Remodelling a nanobody against an ABM domain-containing protein

The nanobody covered a patch of helices, strands and loops on its target, an ABM domain-containing protein from Actinomycetes. Nothing was measured: every structure and outcome below came from computational prediction. Both chains are numbered sequentially, without an antibody numbering scheme.

Target sequence: MSTERHIAIAQYRVKAGGEEKFKDVLRQHSATLRALGLITERPVEVFLGTERKLEGPFFVEIFEWAGGEEAVGLAHTHPQVTALWETIGELCEPRGGKPMFEFVGVAPLSLS

Starting nanobody: EVQLVESGGGLVQAGGSLRLSCVASGITISGGIFAWYRQPPGNERDWVATILGKRTFYADSVKGRFTVSRDNAKNTLYLQMNSLEPEDTATYYCWDYFRQIWGQGTLVTVSS

A model of the two together, with the target as the first chain:
Amino acid sequence: MSTERHIAIAQYRVKAGGEEKFKDVLRQHSATLRALGLITERPVEVFLGTERKLEGPFFVEIFEWAGGEEAVGLAHTHPQVTALWETIGELCEPRGGKPMFEFVGVAPLSLS
Amino acid sequence: EVQLVESGGGLVQAGGSLRLSCVASGITISGGIFAWYRQPPGNERDWVATILGKRTFYADSVKGRFTVSRDNAKNTLYLQMNSLEPEDTATYYCWDYFRQIWGQGTLVTVSS
Repeated sequence: MSTERHIAIAQYRVKAGGEEKFKDVLRQHSATLRALGLITERPVEVFLGTERKLEGPFFVEIFEWAGGEEAVGLAHTHPQVTALWETIGELCEPRGGKPMFEFVGVAPLSLS
Repeated sequence: EVQLVESGGGLVQAGGSLRLSCVASGITISGGIFAWYRQPPGNERDWVATILGKRTFYADSVKGRFTVSRDNAKNTLYLQMNSLEPEDTATYYCWDYFRQIWGQGTLVTVSS
């Protein structure tokens, strides 16, 4: 049952010139998710990154869904959350045949 | 139980049209983020289109020819494919971004 912990790694391909506005929207995103109880107390982390052979602003956001599938379901139907996702989508672009943003679900893995 | 089931694939002549359906069960399709991907024979799965709230996004190779939509009453995601080309031959999958689940796929074969 390795899916019990629902850490999301969000990858955003941000349009050049939109970086400051995108950062503002991400602050609203994490604050909204937290206020609605949809993410855990795990700190939300945000990174600037690069993609091999692709140019343009690339952001990574890491957060953890509270209660997993239930929190995801509530986020899908919550008008404040869906409005933020629409804004995020408009600030992003497809790049190199990949979508404007992607989510990857992860769980901690012990290597000891 | 959460499932996505694609249908509507088949054999079609170049220049023709098909509409694919993805019926969701165990989740609501309204408000969420869903995508169509395709896997050409012997190749990797490629992004085709994303629907995010009221917004739609398309890969360059299908823009202007394909339209993604949803029917909330039927809990169904659609992909309308027009002006089909042999290069569109692939198994088409719908994808739930947050729950990271795939459908079983529906085969589209475009003959010249």

On the target, the helices presented Val72, His76, Trp85, Glu86 and Glu90, the strands Phe101 and Phe103, and the loops Trp65, Pro94 and Met100. The binder met this surface with its three variable loops, CDR1 to CDR3, and framework Trp47. All mutations were in the binder, and each mutant was built from and compared with the incumbent, the best design so far.

The first mutant had aspartate in place of Gly32 and phenylalanine in place of Ile33 in CDR1, with lysine for Asp96 and isoleucine for Tyr97 in CDR3. It was predicted to be far worse than the incumbent. Lys96 and the Ile97 backbone hydrogen-bonded to target His76, but positions 33 and 97 both left target Phe101, and CDR2 lost contacts with the target's Trp85 and Glu86. The new hydrogen bonds apparently could not repay these losses.

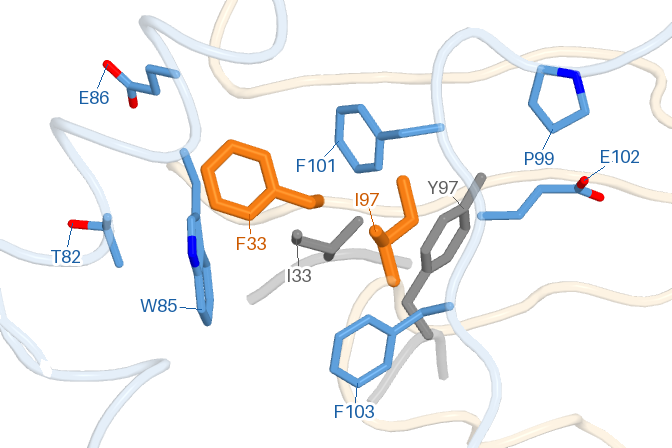
Ile33 to phenylalanine and Tyr97 to isoleucine near target Trp85 and Phe101, with old side chains gray, new ones orange and target residues blue. Throughout, dashed lines are the polar contacts of just the one model drawn; some don't hold up in repeat predictions, and the text doesn't count them.

Next came tyrosine in place of Ser30, serine in place of both Ile33 and Phe98, and asparagine in place of Arg55. In the model, these appeared to compromise binding. Phe98 had nestled among the target's Trp65, Val72, His76, Trp85 and Phe103, whereas serine only grazed Val72. Ser33 also gave up aromatic partners, and the pose shifted. Lost nonpolar packing was a plausible cause, though no mutation was isolated.

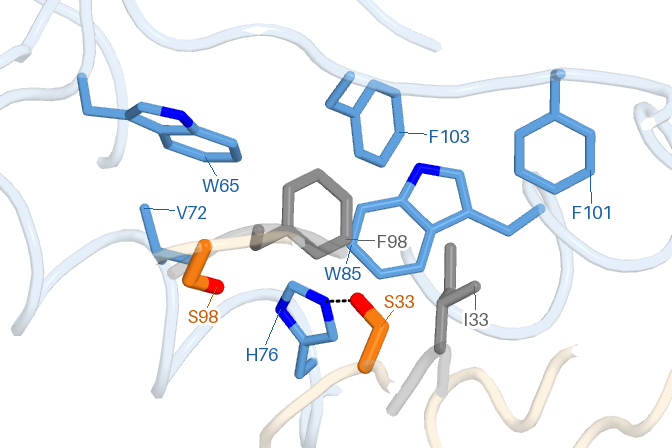
Serine at positions 98 and 33, with target Trp65, Trp85, Phe101 and Phe103.

With isoleucine in place of Gly32 and leucine in place of Gln100, predicted binding strength seemed level with the incumbent's. Ile32 gained packing against the target's His76, Thr82 and Trp85, while Leu100 forfeited a hydrogen bond to the backbone of target Phe103. Neighbouring contacts also lapsed, so gains and losses may have cancelled.

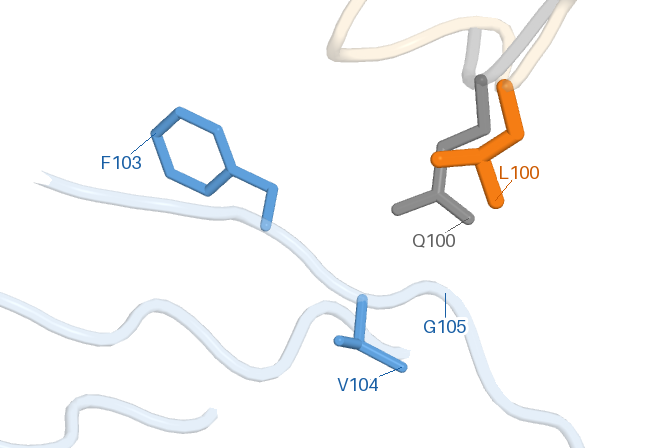
Gln100 to leucine, beside target Phe103, Val104 and Gly105.

When phenylalanine stood in place of Gly31 in CDR1, computed affinity fell steeply. Glycine had only brushed the target's His76 and Thr82, and the ring found no firm partner either. The contacts did not explain the drop, although the loop may have tolerated bulk poorly here.

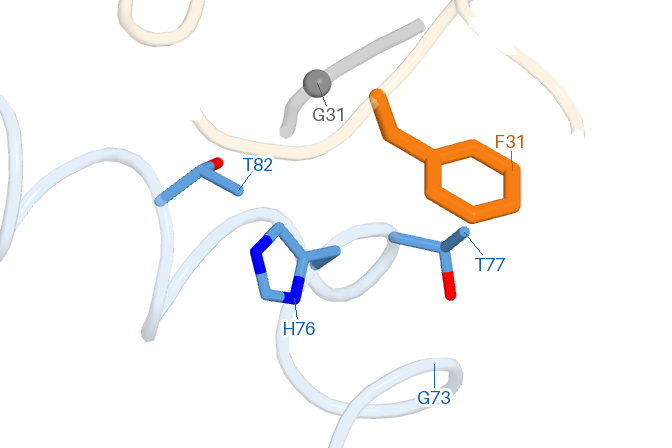
Gly31 to phenylalanine, near target Gly73, His76, Thr77 and Thr82.

Arginine in place of Ser30, with serine in place of Tyr97, gave a worse prediction than the incumbent. Position 30 stayed peripheral. Tyrosine had lain against target Phe101 and hydrogen-bonded to its backbone, and serine did neither, making it the likelier culprit.

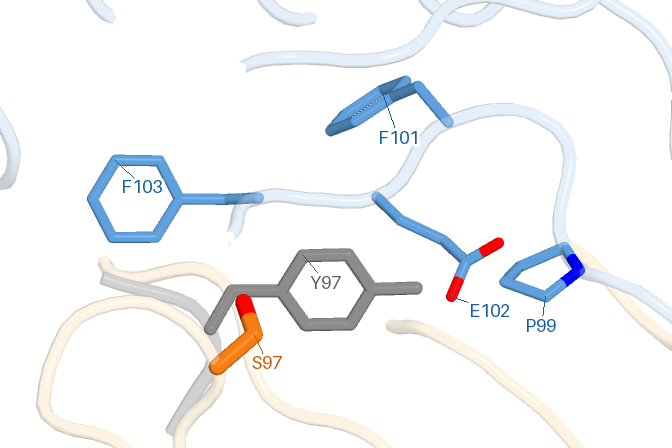
Tyr97 to serine, near target Phe101 and Phe103.

The next mutant put serine in place of Gly32, methionine in place of Leu52, phenylalanine in place of Lys54 and tryptophan in place of Gln100. Modelled binding appeared to suffer. Trp100 kept the hydrogen bond to target Phe103 and added packing on Val104 and Gly105. In CDR2, however, positions 52 and 54 both let go of target Glu86, which perhaps outweighed that gain.

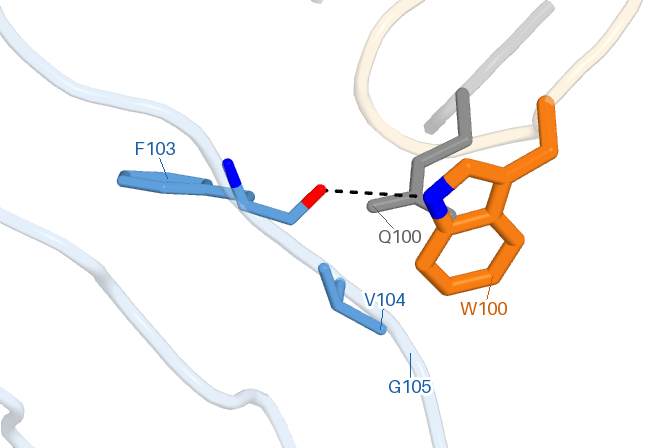
Gln100 to tryptophan, alongside target Phe103, Val104 and Gly105.

For tyrosine in place of Gly32 and tryptophan in place of Tyr58, predicted binding seemed weaker than the incumbent's. Tyr32 packed against the target's Gly73 and His76 and hydrogen-bonded to the Gly73 backbone, while position 58 remained marginal. These added contacts left the decline unexplained.

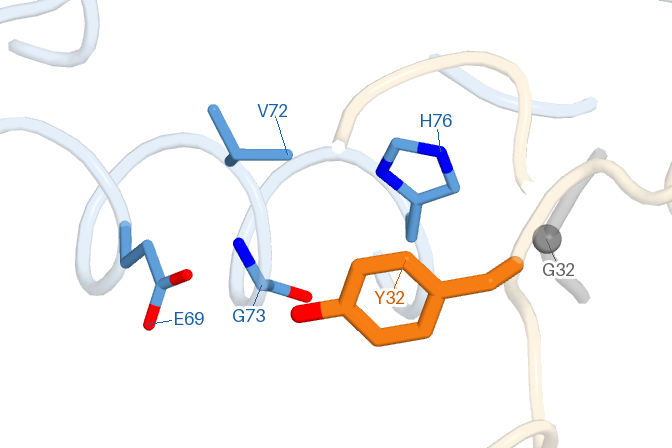
Gly32 to tyrosine, with target Val72, Gly73 and His76.

With arginine in place of Ser30 and tyrosine in place of Phe98, computed affinity decreased. Arg30 made no lasting contact. Tyr98 retained the target's Val72 and His76 but lost Trp65, Trp85 and Phe103. A hydroxyl is costly to bury without a partner, and may have kept the ring out of this aromatic pocket.

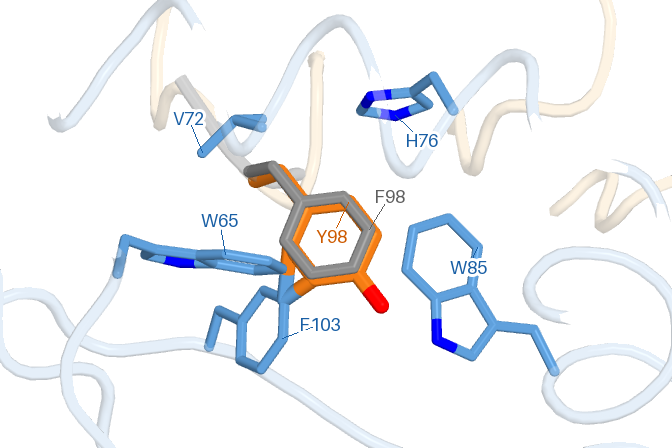
Phe98 to tyrosine, among target Trp65, Val72, His76, Trp85 and Phe103.

Asparagine in place of Ile33, together with valine in place of Thr50, was predicted to be much worse than the incumbent. The polar amide scarcely reached the target's Trp85 and Phe101, on which isoleucine had rested. Val50 lost target Met100, and binder Leu52 loosened too. Either mutation could have disturbed the packing.

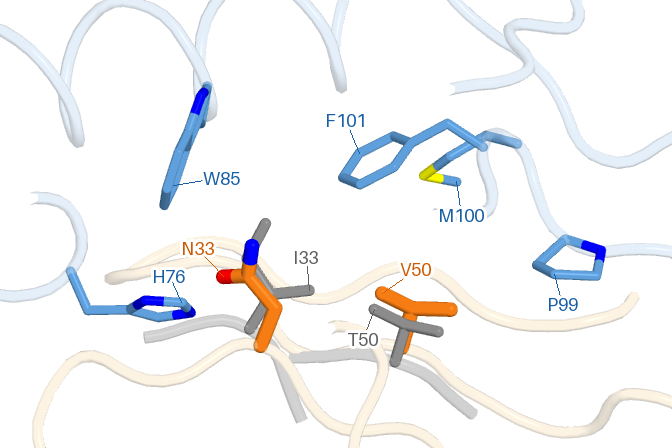
Ile33 to asparagine and Thr50 to valine, near target Trp85, Met100 and Phe101.

Leucine in place of Ile33 and threonine in place of Leu52 appeared to weaken binding in the model. Leu33 preserved isoleucine's contacts, but the shorter, more polar Thr52 lost leucine's packing on the target's Trp85, Glu86 and Phe101. This pointed to position 52, despite a new hydrogen bond from the binder's Gly53 backbone to target Glu86.

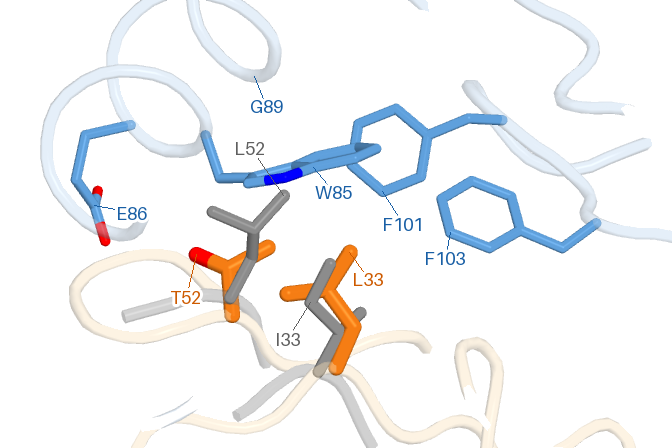
Ile33 to leucine and Leu52 to threonine, with target Trp85, Glu86 and Phe101.

For leucine in place of Arg55 in CDR2, predicted binding strength seemed higher than the incumbent's. The salt bridge to target Glu90 vanished, but leucine kept the packing on Glu86 and Glu90 and added Gly89. Glycine leaves a flat spot on a helix that a nonpolar side chain can cover, whereas exposed salt bridges often contribute little. Binder Phe57 also gained target Pro94, although Tyr97 lost its hydrogen bond and Ile33 slipped off target Trp85. This mutant became the incumbent.

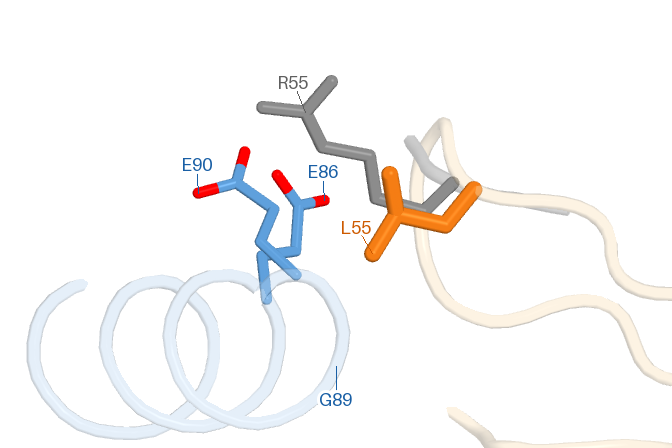
Arg55 to leucine, against target Glu86, Gly89 and Glu90.

With arginine in place of both Gly31 and Tyr97, methionine in place of Phe57 and leucine in place of Tyr58, computed affinity dropped sharply. Met57 lost target Gly89, Arg97 moved from the target's Pro99 and Phe101 to Glu102 and Phe103, and binder Leu55 left both helix glutamates. Position 31 again carried a large residue, but the blame could not be apportioned.

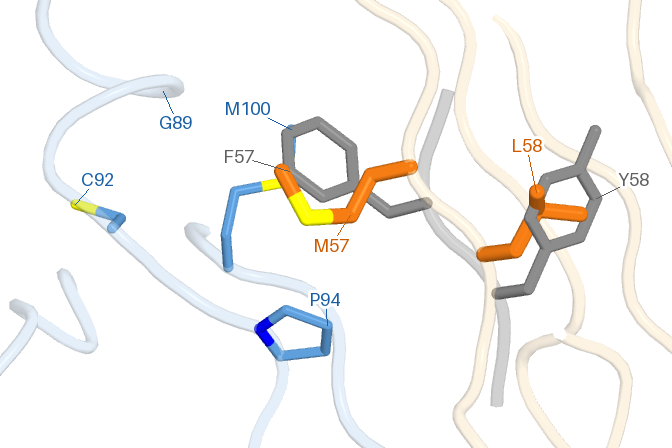
Phe57 to methionine and Tyr58 to leucine, near target Gly89, Pro94 and Met100.

Glutamate in place of Arg99 in CDR3 was predicted to be equivalent to the incumbent. A salt bridge with target Glu69 became a pairing of like charges, while binder Tyr97 regained its hydrogen bond. Tolerance of a charge reversal suggested that the bridge mattered little.

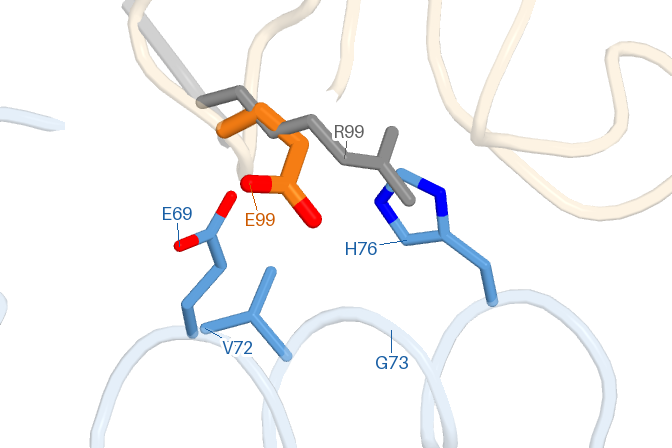
Arg99 to glutamate, near target Glu69 and Val72.

Asparagine in place of Gly31 appeared neutral for modelled binding. Like glycine, it only skimmed the target's His76 and Thr82. The position evidently had room for a modest polar side chain.

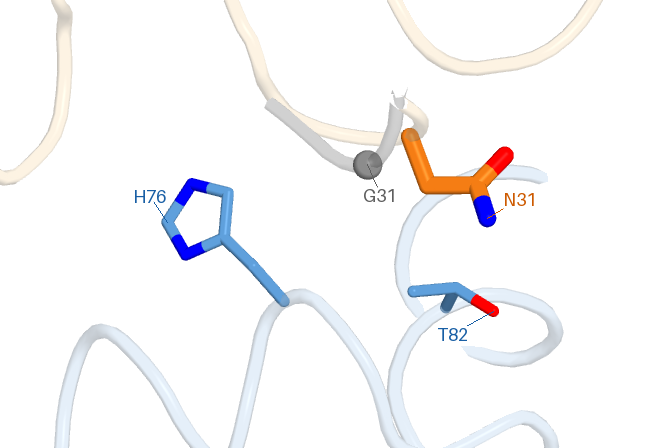
Gly31 to asparagine, beside target His76 and Thr82.

With serine in place of Gly31 and tryptophan in place of Phe57, predicted binding seemed on a par with the incumbent's. Ser31 hydrogen-bonded to the backbone of target His76, while binder Lys54 lost its bond to target Glu86. Trp57 covered the same target residues as phenylalanine, Gly89, Pro94 and Met100, so either ring seemed to serve.

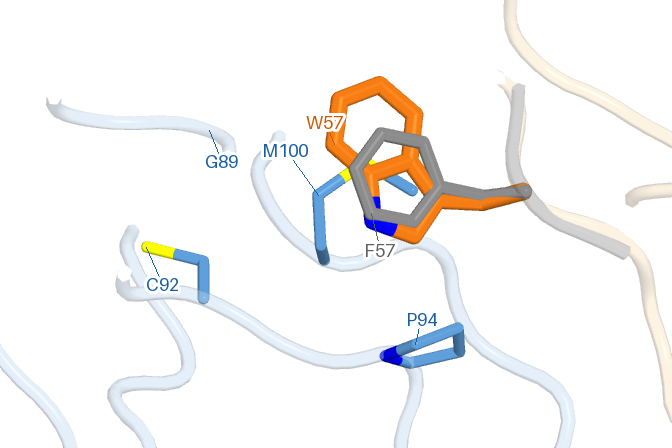
Phe57 to tryptophan, with target Gly89, Pro94 and Met100.

When asparagine stood in place of Arg99, computed affinity was maintained. It traded the salt bridge with target Glu69 for packing on Val72, further evidence that positive charge was dispensable here.

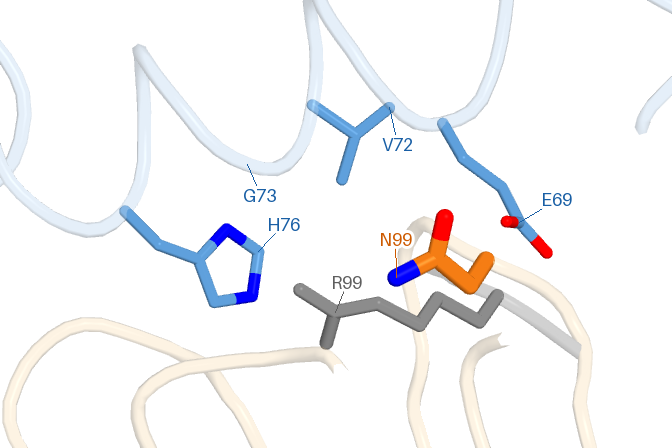
Arg99 to asparagine, near target Glu69 and Val72.

Methionine in place of both Ile33 and Phe98 gave a better prediction than the incumbent. Isoleucine had by now been resting only on target Phe101, whereas Met33 also reached Trp85 and Phe103. Met98 held the target's His76, Trp85 and Phe103, though not Trp65 or Val72. Flexible, sulfur-bearing chains fit well against aromatic rings, which may explain the gain, but neither was tested alone. Both were carried forward.

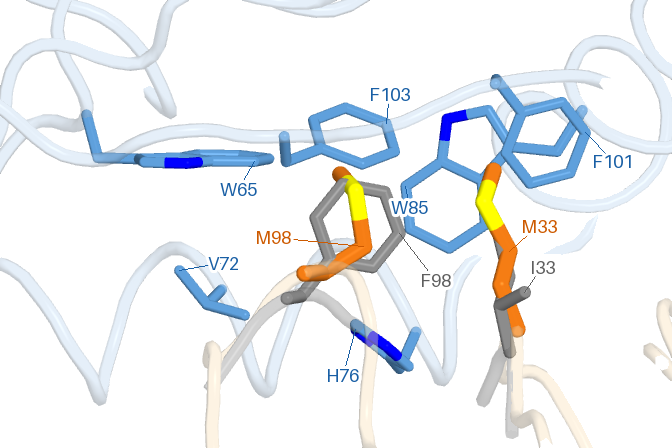
Methionine at positions 98 and 33, among target His76, Trp85, Phe101 and Phe103.

Another mutant had asparagine in place of Gly31, alanine in place of Gly32, leucine in place of Phe34 and leucine in place of Gln100. In the model, these appeared to boost binding. Asn31 now packed on target Thr82. Leu100 lay on the target's Phe103 and Val104, giving up glutamine's hydrogen bond, by then to the Gly105 backbone. Ala32 scarcely met the target and Leu34 made no stable contact, so they may have acted through loop shape, if at all. Since Asn31 and Leu100 had each appeared in neutral mutants, credit belonged to the combination, which became the incumbent.

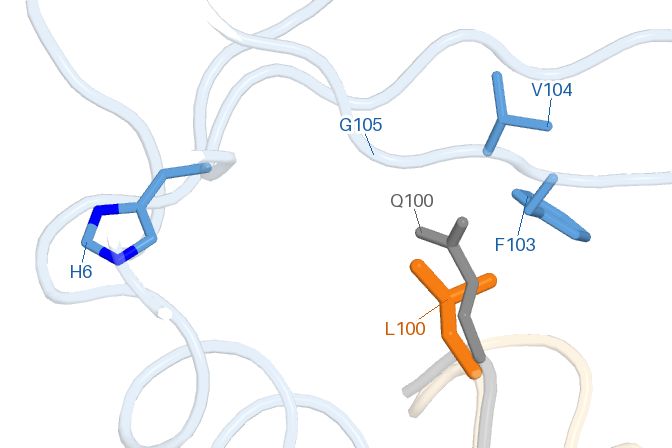
Gln100 to leucine, with target His6, Phe103, Val104 and Gly105.

With histidine in place of Lys54 and valine in place of Tyr97, predicted binding strength seemed level with the incumbent's. Position 54 lost its backbone hydrogen bond to target Glu86, Val97 kept only target Phe103, and CDR1 shed some packing. The contacts did not explain this tolerance, and the incumbent stayed.

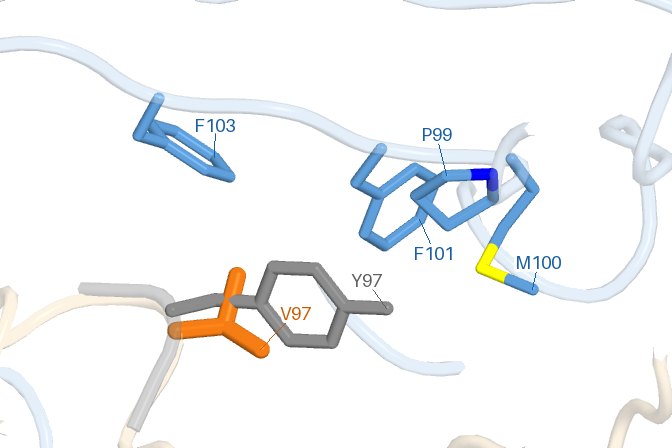
Tyr97 to valine, near target Pro99, Phe101 and Phe103.

The best design overall thus carried Asn31, Ala32, Met33, Leu34, Leu55, Met98 and Leu100. It was predicted to be far better than the starting nanobody, with a confidently modelled interface.

Final nanobody: EVQLVESGGGLVQAGGSLRLSCVASGITISNAMLAWYRQPPGNERDWVATILGKLTFYADSVKGRFTVSRDNAKNTLYLQMNSLEPEDTATYYCWDYMRLIWGQGTLVTVSS

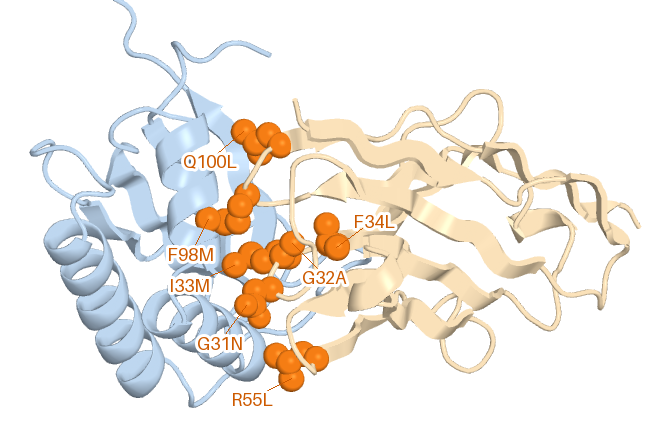
The final complex, with the target pale blue, the binder pale orange and side chains that differ from the start as orange spheres.

For this target, the predictions favored nonpolar packing around its Trp85, Phe101 and Phe103, supplied by methionine at binder positions 33 and 98 and leucine at 52. They favored leucine over arginine at 55, against target Gly89. Binder Trp47, Thr50 and an aromatic ring at 57 covered the target loop from Pro94 to Met100, while Tyr97 and Leu100 lay along the adjoining strand. Tyr97 was the safer choice, although valine was tolerated in one late combination, and position 99 accepted either charge or none.

The predictions disfavored large residues at binder position 31 and, in combined mutants, small polar residues at 33, 52, 97 or 98 and tyrosine at 98. Overall, they favored a close fit to the target's aromatic rings and helix surface over salt bridges or extra hydrogen bonds.